Student: The target is a cupin domain-containing protein from Actinomycetota.

Target sequence: MKSVNLGDVAAGECAAAADHPQGRTTRRVHGADGQAIRQVLVTLRDGGALADHENPGDASLLVLRGRVRVEAGDDVWEGGEGDFLVIPDRRHNLRARGDAAVLLSFARVRPAPVGPEGA

Starting minibinder sequence: SLNISPEVRKEAREFLEFVRKKIEENKEELTKEPTEKRVRRFVRSVIEEKRKELPAFFKSELFKEYNTEEDLVDIIRNLGPEALPDYIESAINQ

Predicted structure:
Amino acid sequence: MKSVNLGDVAAGECAAAADHPQGRTTRRVHGADGQAIRQVLVTLRDGGALADHENPGDASLLVLRGRVRVEAGDDVWEGGEGDFLVIPDRRHNLRARGDAAVLLSFARVRPAPVGPEGA
Amino acid sequence: SLNISPEVRKEAREFLEFVRKKIEENKEELTKEPTEKRVRRFVRSVIEEKRKELPAFFKSELFKEYNTEEDLVDIIRNLGPEALPDYIESAINQ
């Protein structure tokens, strides 16, 4: 049984982000090879961001610390600690409002399985 | 956690700096259409260009556990190309 307090991890990573040139850290919390779910902690200093990008779908964001803003086209979402977002299957960004941390959860990117068992 | 030798750590930081450069040179393309094929081609080219120069890193558990082709592809496709250097740096520091 393995456990970690993600609030404590996020606090340490936010402090480390101050020394990072882009004010951002990206740390895998879960999802080594052979595991289906990847979970990555992203911390951002005030004004830090992930620029516009998209994902292949089936992803979520949990705010662990601070506040963040997500923009997808004309849609805007803002969330704070404990807020949860199903990430839209289209281009979006992520911006910090103050120091922030989010847990991103996503499946390993795979082509659709071929054959009867994988549909 | 992994015991990372000074040689592996040095080579991993050299790989990180190469990746920073390549991401900066290619981020517009990788952002515009981040298909699995395009992203994997980029990642594979970066790995193969440095594999012979950085043998300790590419044989290490740091590469095999945290920085495989599949890991790097997934980071770019899910978080965008600018997150990749951050991910590699975090793995070095763990």
């Amino acid at each position: 049984m393995k456990s970690v307090n993600l609030g404590d991890v996020a606090a340490g990573e936010c402090a480390a982000a101050a020394d990072h040139p882009q004010g951002r850290t990206t740390r895998r919390v879960h999802g080594a090879d052979g595991q289906a779910i990847r979970q990555v902690l992203v911390t951002l200093r005030d004004g830090g961001a992930l620029a516009d990008h998209e994902n292949p779908g089936d992803a979520s964001l949990l705010v662990l610390r601070g506040r963040v803003r997500v923009e997808a086209g004309d849609d805007v979402w803002e969330g704070g600690e404990g807020d949860f977002l199903v990430i839209p299957d289209r281009r979006h960004n992520l911006r910090a409002r103050g120091d922030a941390a989010v847990l991103l959860s996503f499946a390993r990117v795979r082509p659709a399985p071929v054959g009867p068992e994988g549909a | 956690s992994l015991n990372i030798s000074p040689e592996v750590r040095k080579e991993a930081r050299e790989f990180l700096e190469f990746v920073r450069k390549k991401i900066e040179e290619n981020k517009e393309e990788l952002t515009k259409e981040p298909t699995e094929k395009r992203v994997r081609r980029f990642v594979r080219s970066v790995i193969e260009e440095k594999r012979k120069e950085l043998p300790a890193f590419f044989k290490s558990e740091l590469f095999k556990e945290y920085n495989t082709e599949e890991d790097l592809v997934d980071i770019i496709r899910n978080l965008g190309p600018e997150a990749l250097p951050d991910y590699i740096e975090s793995a070095i520091n763990q």

All structures and binding effects here are computed estimates that still await experimental confirmation.

Is P34A in the binder predicted to be deleterious to binding?

Tutor: Yes, it is predicted to be deleterious. P34 sits in a binder loop and rests against the target's E54. Alanine gives up that contact and only grazes the target's R108, with the binder docked differently. Proline's rigid ring may help shape this loop for the original fit. The starting design remains the running best.

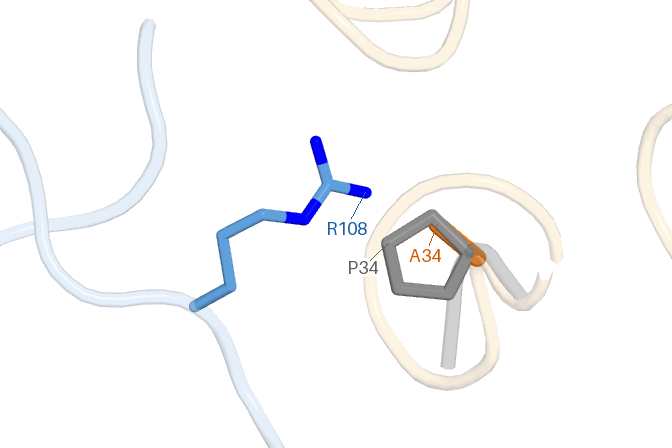
P34A near target R108, with the old binder laid onto the new pose, the old side chain in gray, the new one in orange and the target in blue. Only one of the repeated predictions is pictured each time, with dashes for its possible hydrogen bonds; some don't hold up in repeat predictions, and the text doesn't count them.

Student: Is L79N likely to strengthen binding?

Tutor: No, it is predicted to weaken binding greatly. L79, in the binder's helix 5, lies against the target's L104 and F106. With asparagine there, no reliable bound arrangement emerges. A polar amide is probably a poor partner for these hydrophobic side chains, so leucine stays.

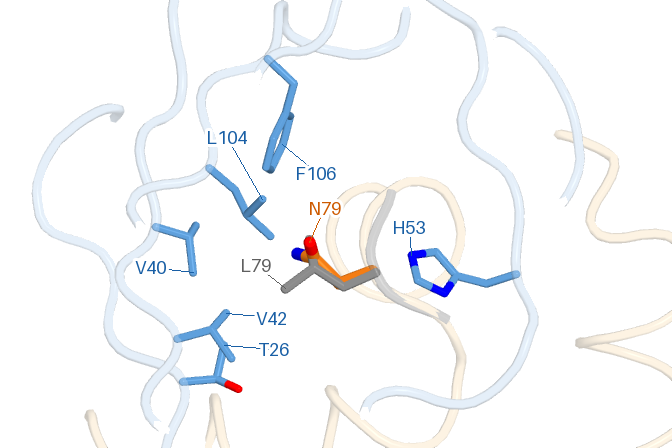
L79N laid onto the earlier pose, with target T26, V40, V42, H53, L104 and F106.

Student: How does D71T compare with the running best?

Tutor: It is expected to underperform by a wide margin. D71, also in helix 5, forms salt bridges with the target's R28 and R38, although it sits near the like-charged D33. Threonine cannot make those bridges, and the binder has no convincing placement. It may offer too little in exchange, but this alone does not show that the position needs a charge.

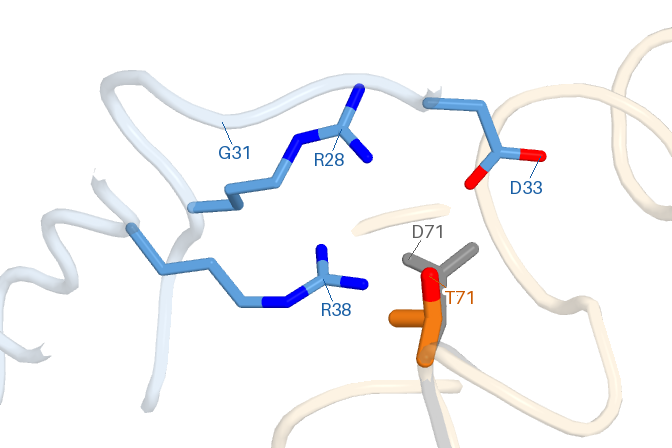
D71T laid onto the earlier pose, with target R28, G31, D33 and R38.

Student: Does D86N give the target a stronger partner than the running best?

Tutor: No, a far weaker one is predicted. D86, in the binder's helix 6, makes a salt bridge with the target's R24. Asparagine has nearly the same shape but no charge, and the docking becomes uncertain. That suggests the charge pairing matters here.

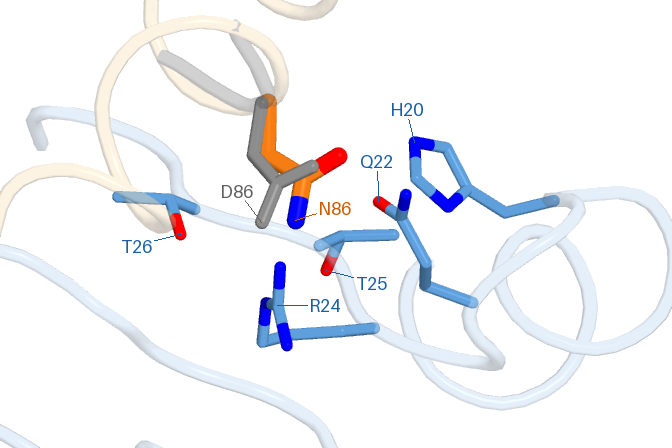
D86N laid onto the earlier pose, with target H20, Q22, R24, T25 and T26.

Student: Is the E65V variant going to bind the target worse?

Tutor: Yes, much worse, according to the prediction. E65, in helix 4, hydrogen-bonds through its backbone to the target's R28, whereas the variant finds no dependable position on the target. Valine has the same backbone groups, so that contact alone does not explain the loss. Its branched side chain may suit the helix poorly.

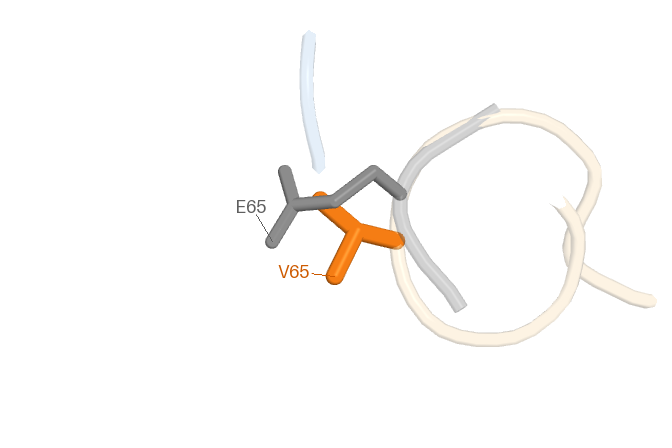
E65V laid onto the earlier pose, with no target residue close enough to be drawn.

Student: Does Q94Y make this a better or a worse binder?

Tutor: A worse binder, as modelled. Q94, at the binder's C-terminus, only brushes the target's R27 and R28. Tyrosine instead lies against the target's P21 and R45, in a different docking arrangement. Those new contacts apparently do not make up for leaving the original fit.

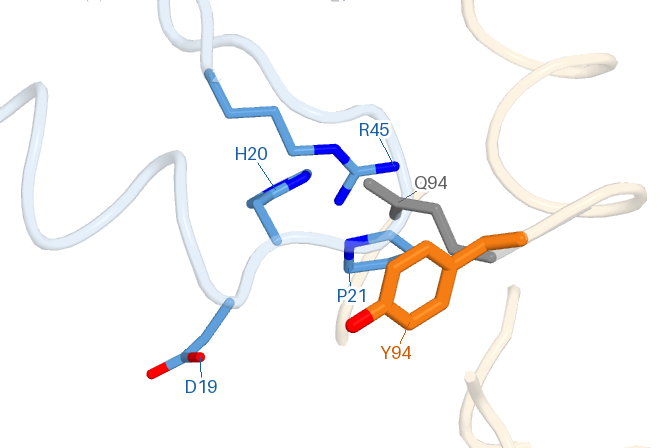
Q94Y with target D19, H20, P21 and R45, the old binder laid onto the new pose.

Student: Is G80L deleterious to binding of the target?

Tutor: Yes, the computed effect is deleterious. G80, in the loop after helix 5, makes only glancing contact with the target's H53. Leucine reaches the target's L50 and A51, but the binder shifts. Its P34 leaves target E54, its L79 leaves target F106, and its S90 loses a hydrogen bond to the backbone of target T26. The added bulk seems to gain local packing at the expense of contacts elsewhere.

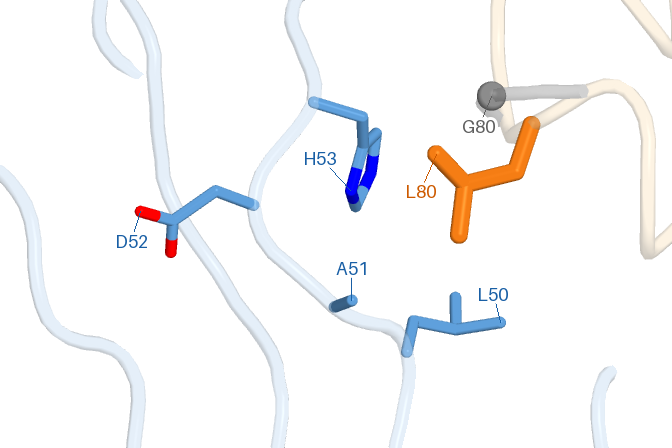
G80L with target L50, A51, D52 and H53.

Student: Is N78F likely to strengthen binding?

Tutor: Yes, stronger binding is predicted. N78, in helix 5, lies against the target's P56 and F106. Phenylalanine keeps both, reaches the target's A59, and makes a hydrogen bond from its own backbone to H53. An aromatic ring plausibly fills this largely nonpolar site better than a small amide. Elsewhere, binder T68 engages target D33 and binder E89 settles against target H20, while binder D74 loses touch with target V109. This variant becomes the running best.

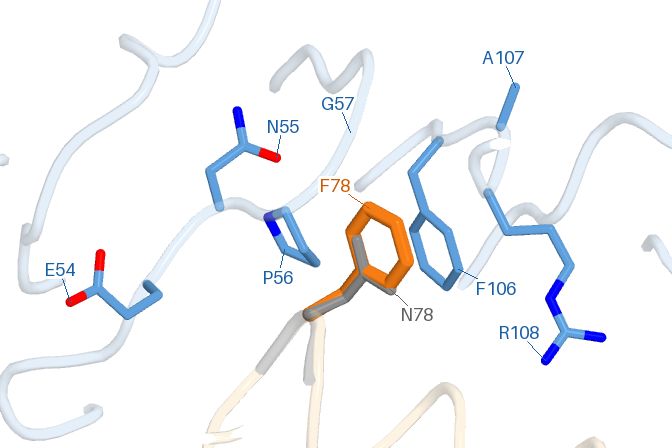
N78F with target E54, N55, P56, G57, F106, A107 and R108.

Student: Evaluate how D74W affects this binder compared with the running best.

Tutor: It is predicted to underperform. In the running best, D74 of helix 5 touches the target's R38 and F106 and forms salt bridges with R38 and R108. Tryptophan lies against the target's R38, V40 and F106 but cannot pair with the charges. The binder's T68, L79 and E89 also lose their packing against target D33, L104 and H20, respectively. A small acid appears to suit these arginines better than a large ring, so D74 stays.

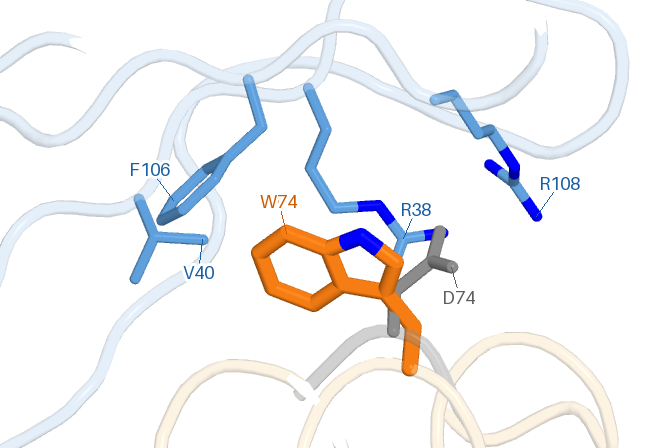
D74W with target R38, V40, F106 and R108.

Student: Does K27E give the target a stronger partner?

Tutor: Yes, a stronger partner is predicted. Position 27 is in the binder's helix 1, where neither lysine nor glutamate keeps any lasting contact with the target. The gains appear elsewhere: binder D74 presses against target R108, and binder E82 against target R24 and L50. A more negative binder may suit this arginine-rich surface, but no direct contact explains the result. K27E joins N78F in the running best.

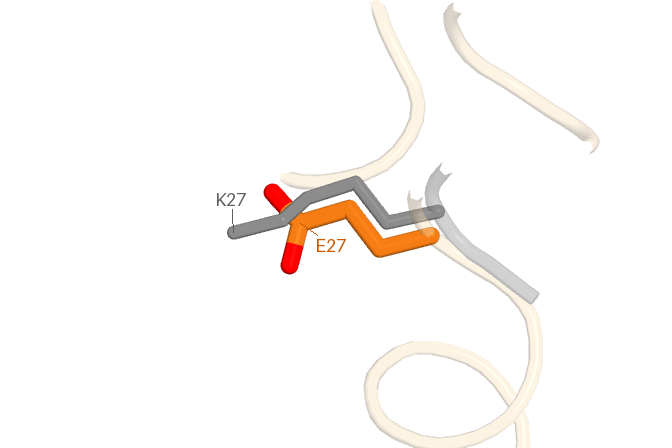
K27E, with no target residue close enough to be drawn.

Student: Is the E70D variant going to bind the target worse?

Tutor: No, it is expected to bind about equally. E70, in helix 5, only skims the target's D33, R38 and R108. The shorter aspartate forms a salt bridge with R108 but also sits near the negative D33. Binder F78 gains contact with target V109, while binder D74 loses its packing against R108. The gains and losses seem to cancel, and the running best keeps E70.

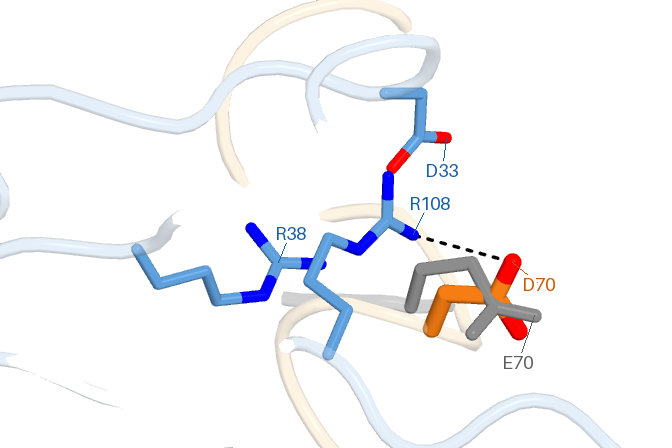
E70D with target D33, R38 and R108.

Student: Does E70K turn this into a better or a worse binder?

Tutor: A far worse binder, by the prediction. Glutamate's light contacts with the target's D33, R38 and R108 give way to a complex with no well-defined arrangement. Lysine would put a positive charge near both arginines, so repulsion is a reasonable explanation. Even a residue at the fringe of an interface can be sensitive to charge.

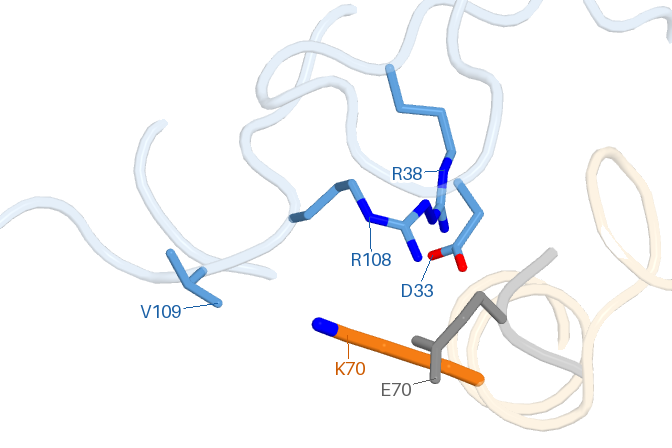
E70K with target D33, R38, R108 and V109.

Student: Is F78M deleterious to binding?

Tutor: Yes, it is modelled as deleterious. The binder's F78 now lies against the target's P56, G57, A59 and F106. Methionine retains P56, F106 and the backbone hydrogen bond to H53, but loses G57 and A59. It is hydrophobic too, yet its slim, flexible chain probably fills the site less completely than a flat ring. F78 stays.

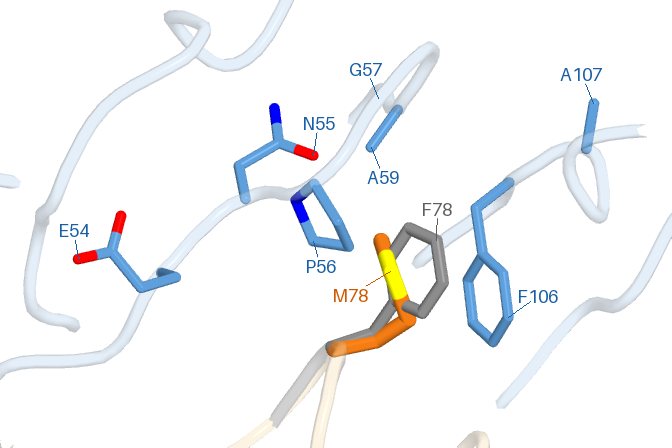
F78M with target E54, N55, P56, G57, A59, F106 and A107.

Student: Is D71Q likely to strengthen binding?

Tutor: No, a large weakening is predicted. Glutamine removes the charge that lets binder D71 pair with the target's R28 and R38, and no trustworthy docking remains. As with threonine, a neutral polar side chain seems to surrender the salt bridges without a useful replacement, even though it should ease repulsion from target D33.

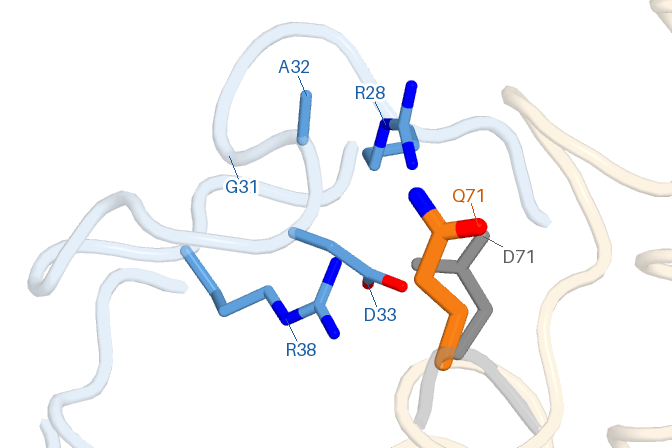
D71Q laid onto the earlier pose, with target R28, G31, A32, D33 and R38.

Student: How does D71I compare with the running best?

Tutor: It is predicted to outperform it. Isoleucine also gives up the salt bridges to the target's R28 and R38, but it nestles against A32 and D33 in a target loop, with no like-charge conflict. Binder E70 gains a salt bridge and a backbone hydrogen bond to target R108, although binder R40 comes near that same positive residue. Since threonine and glutamine also remove the charge, the benefit probably comes from isoleucine's shape and nonpolar surface. D71I is carried forward with N78F and K27E.

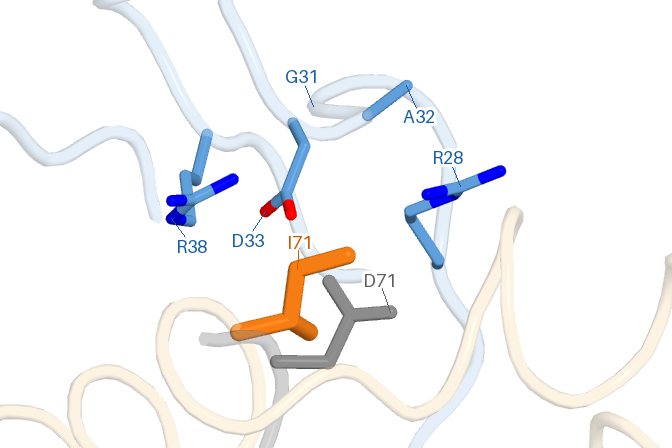
D71I with target R28, G31, A32, D33 and R38.

Student: Does S90Y give the target a stronger partner than the running best?

Tutor: No, a much weaker one is expected. S90, in helix 6, rests against the target's R27. Tyrosine spreads over the target's T26, R27 and R28 and hydrogen-bonds to the backbone of R28, while binder Y87 loses its contact with that arginine. The new ring may crowd its neighbour, though the contacts do not fully explain so large a drop. S90 is kept.

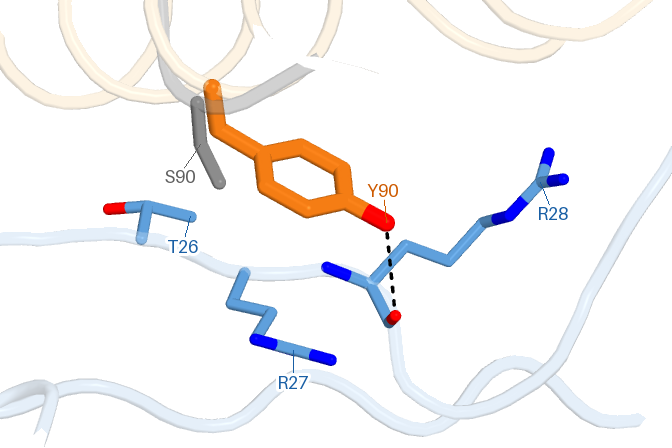
S90Y with target T26, R27 and R28.

Student: Is the F78Y variant going to bind the target worse?

Tutor: Yes, worse binding is predicted. In the running best, F78 contacts the target's P56, G57, F106, A107 and R108. Tyrosine lies against P56, A59 and F106, keeps the backbone bond to H53, and adds hydrogen bonds to the target backbone at G57 and A107. Those bonds may not repay the altered packing and the cost of taking a hydroxyl out of water. Phenylalanine remains.

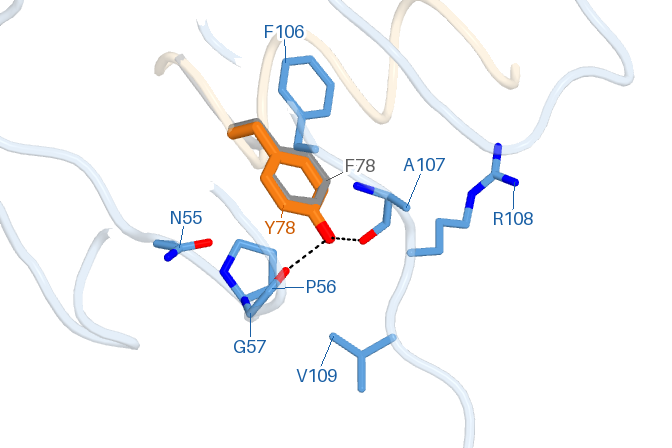
F78Y with target N55, P56, G57, F106, A107, R108 and V109.

Student: Does E70Y make this a better or a worse binder?

Tutor: A worse one, as computed. Binder E70 now holds the target's R108 through a salt bridge and a backbone hydrogen bond, whereas tyrosine simply leans on it. Binder E36 picks up a salt bridge to R108, F78 reaches target A59, and E89 hydrogen-bonds to target H20, but these apparently fall short. Taken with the aspartate and lysine variants, this suggests position 70 prefers a negative charge.

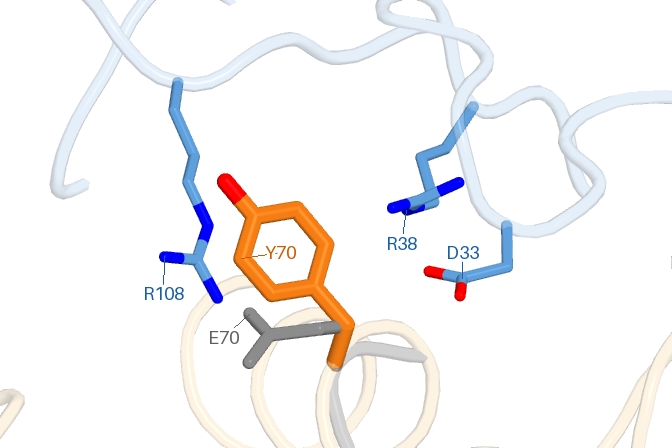
E70Y with target D33, R38 and R108.

Student: Is E82R deleterious to binding of the target?

Tutor: Yes, it is predicted to be deleterious. E82, in helix 6, forms a salt bridge with the target's R24, lies against R24 and L50, and hydrogen-bonds to the backbone of A51. Arginine loses all of these, leaving only the existing bond from the binder's backbone to R24. A positive side chain probably turns away from that arginine, and E82 is retained.

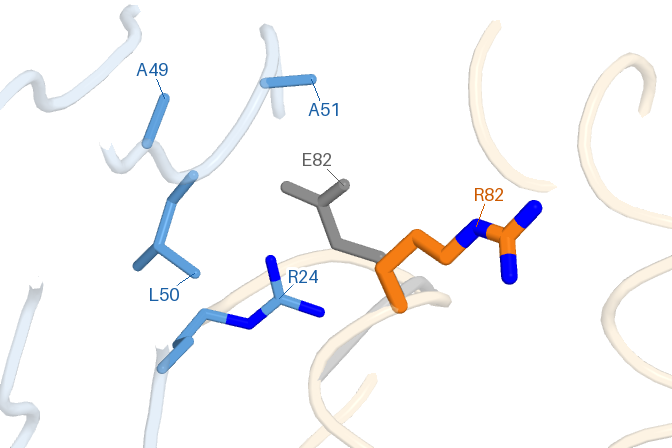
E82R with target R24, A49, L50 and A51.

Student: Which design is best overall?

Tutor: The one carrying K27E, D71I and N78F. It is predicted to bind far better than the starting design, with a confidently modelled interface.

Final sequence: SLNISPEVRKEAREFLEFVRKKIEENEEELTKEPTEKRVRRFVRSVIEEKRKELPAFFKSELFKEYNTEEILVDIIRFLGPEALPDYIESAINQ

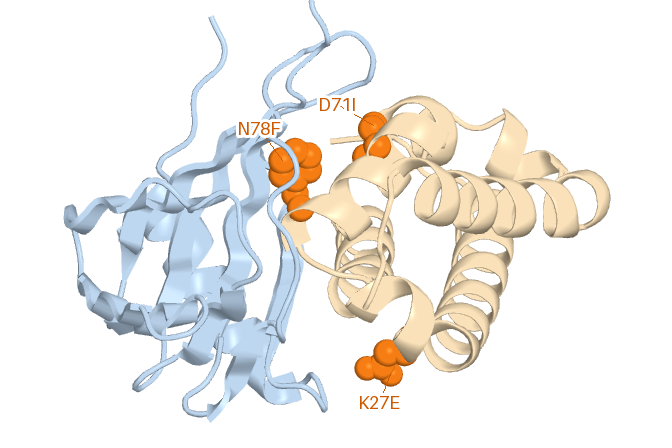
The whole final complex, with the target in pale blue, the binder in pale orange and the side chains changed by K27E, D71I and N78F as orange spheres.

Student: What does this target want from a binder?

Tutor: The predictions favor a hydrophobic centre flanked by acids that meet the target's arginines. At the centre, binder F78 lies against target P56 and F106, and binder L79 against target L104 and F106. Phenylalanine is preferred at 78 over asparagine, methionine and tyrosine. At 71, isoleucine against target A32 and D33 does better than aspartate, while threonine and glutamine do far worse.

Among the binder's acids, D74 pairs with target R38 and R108, E70 with R108, and both E82 and D86 with R24. Either acid serves at 70 in the design where they are compared, and glutamate is favored over lysine at 27 despite having no steady contact. Binder E65 and Y87 support the interface at target R28, and binder P34 at target E54.

The predictions argue against positive charge at 70 or 82, an amide at 79 or 86, valine at 65 and alanine at 34. They also disfavor the bulky side chains tried at 74, 80, 90 and 94, each of which makes new contacts but disturbs existing ones or moves the binder.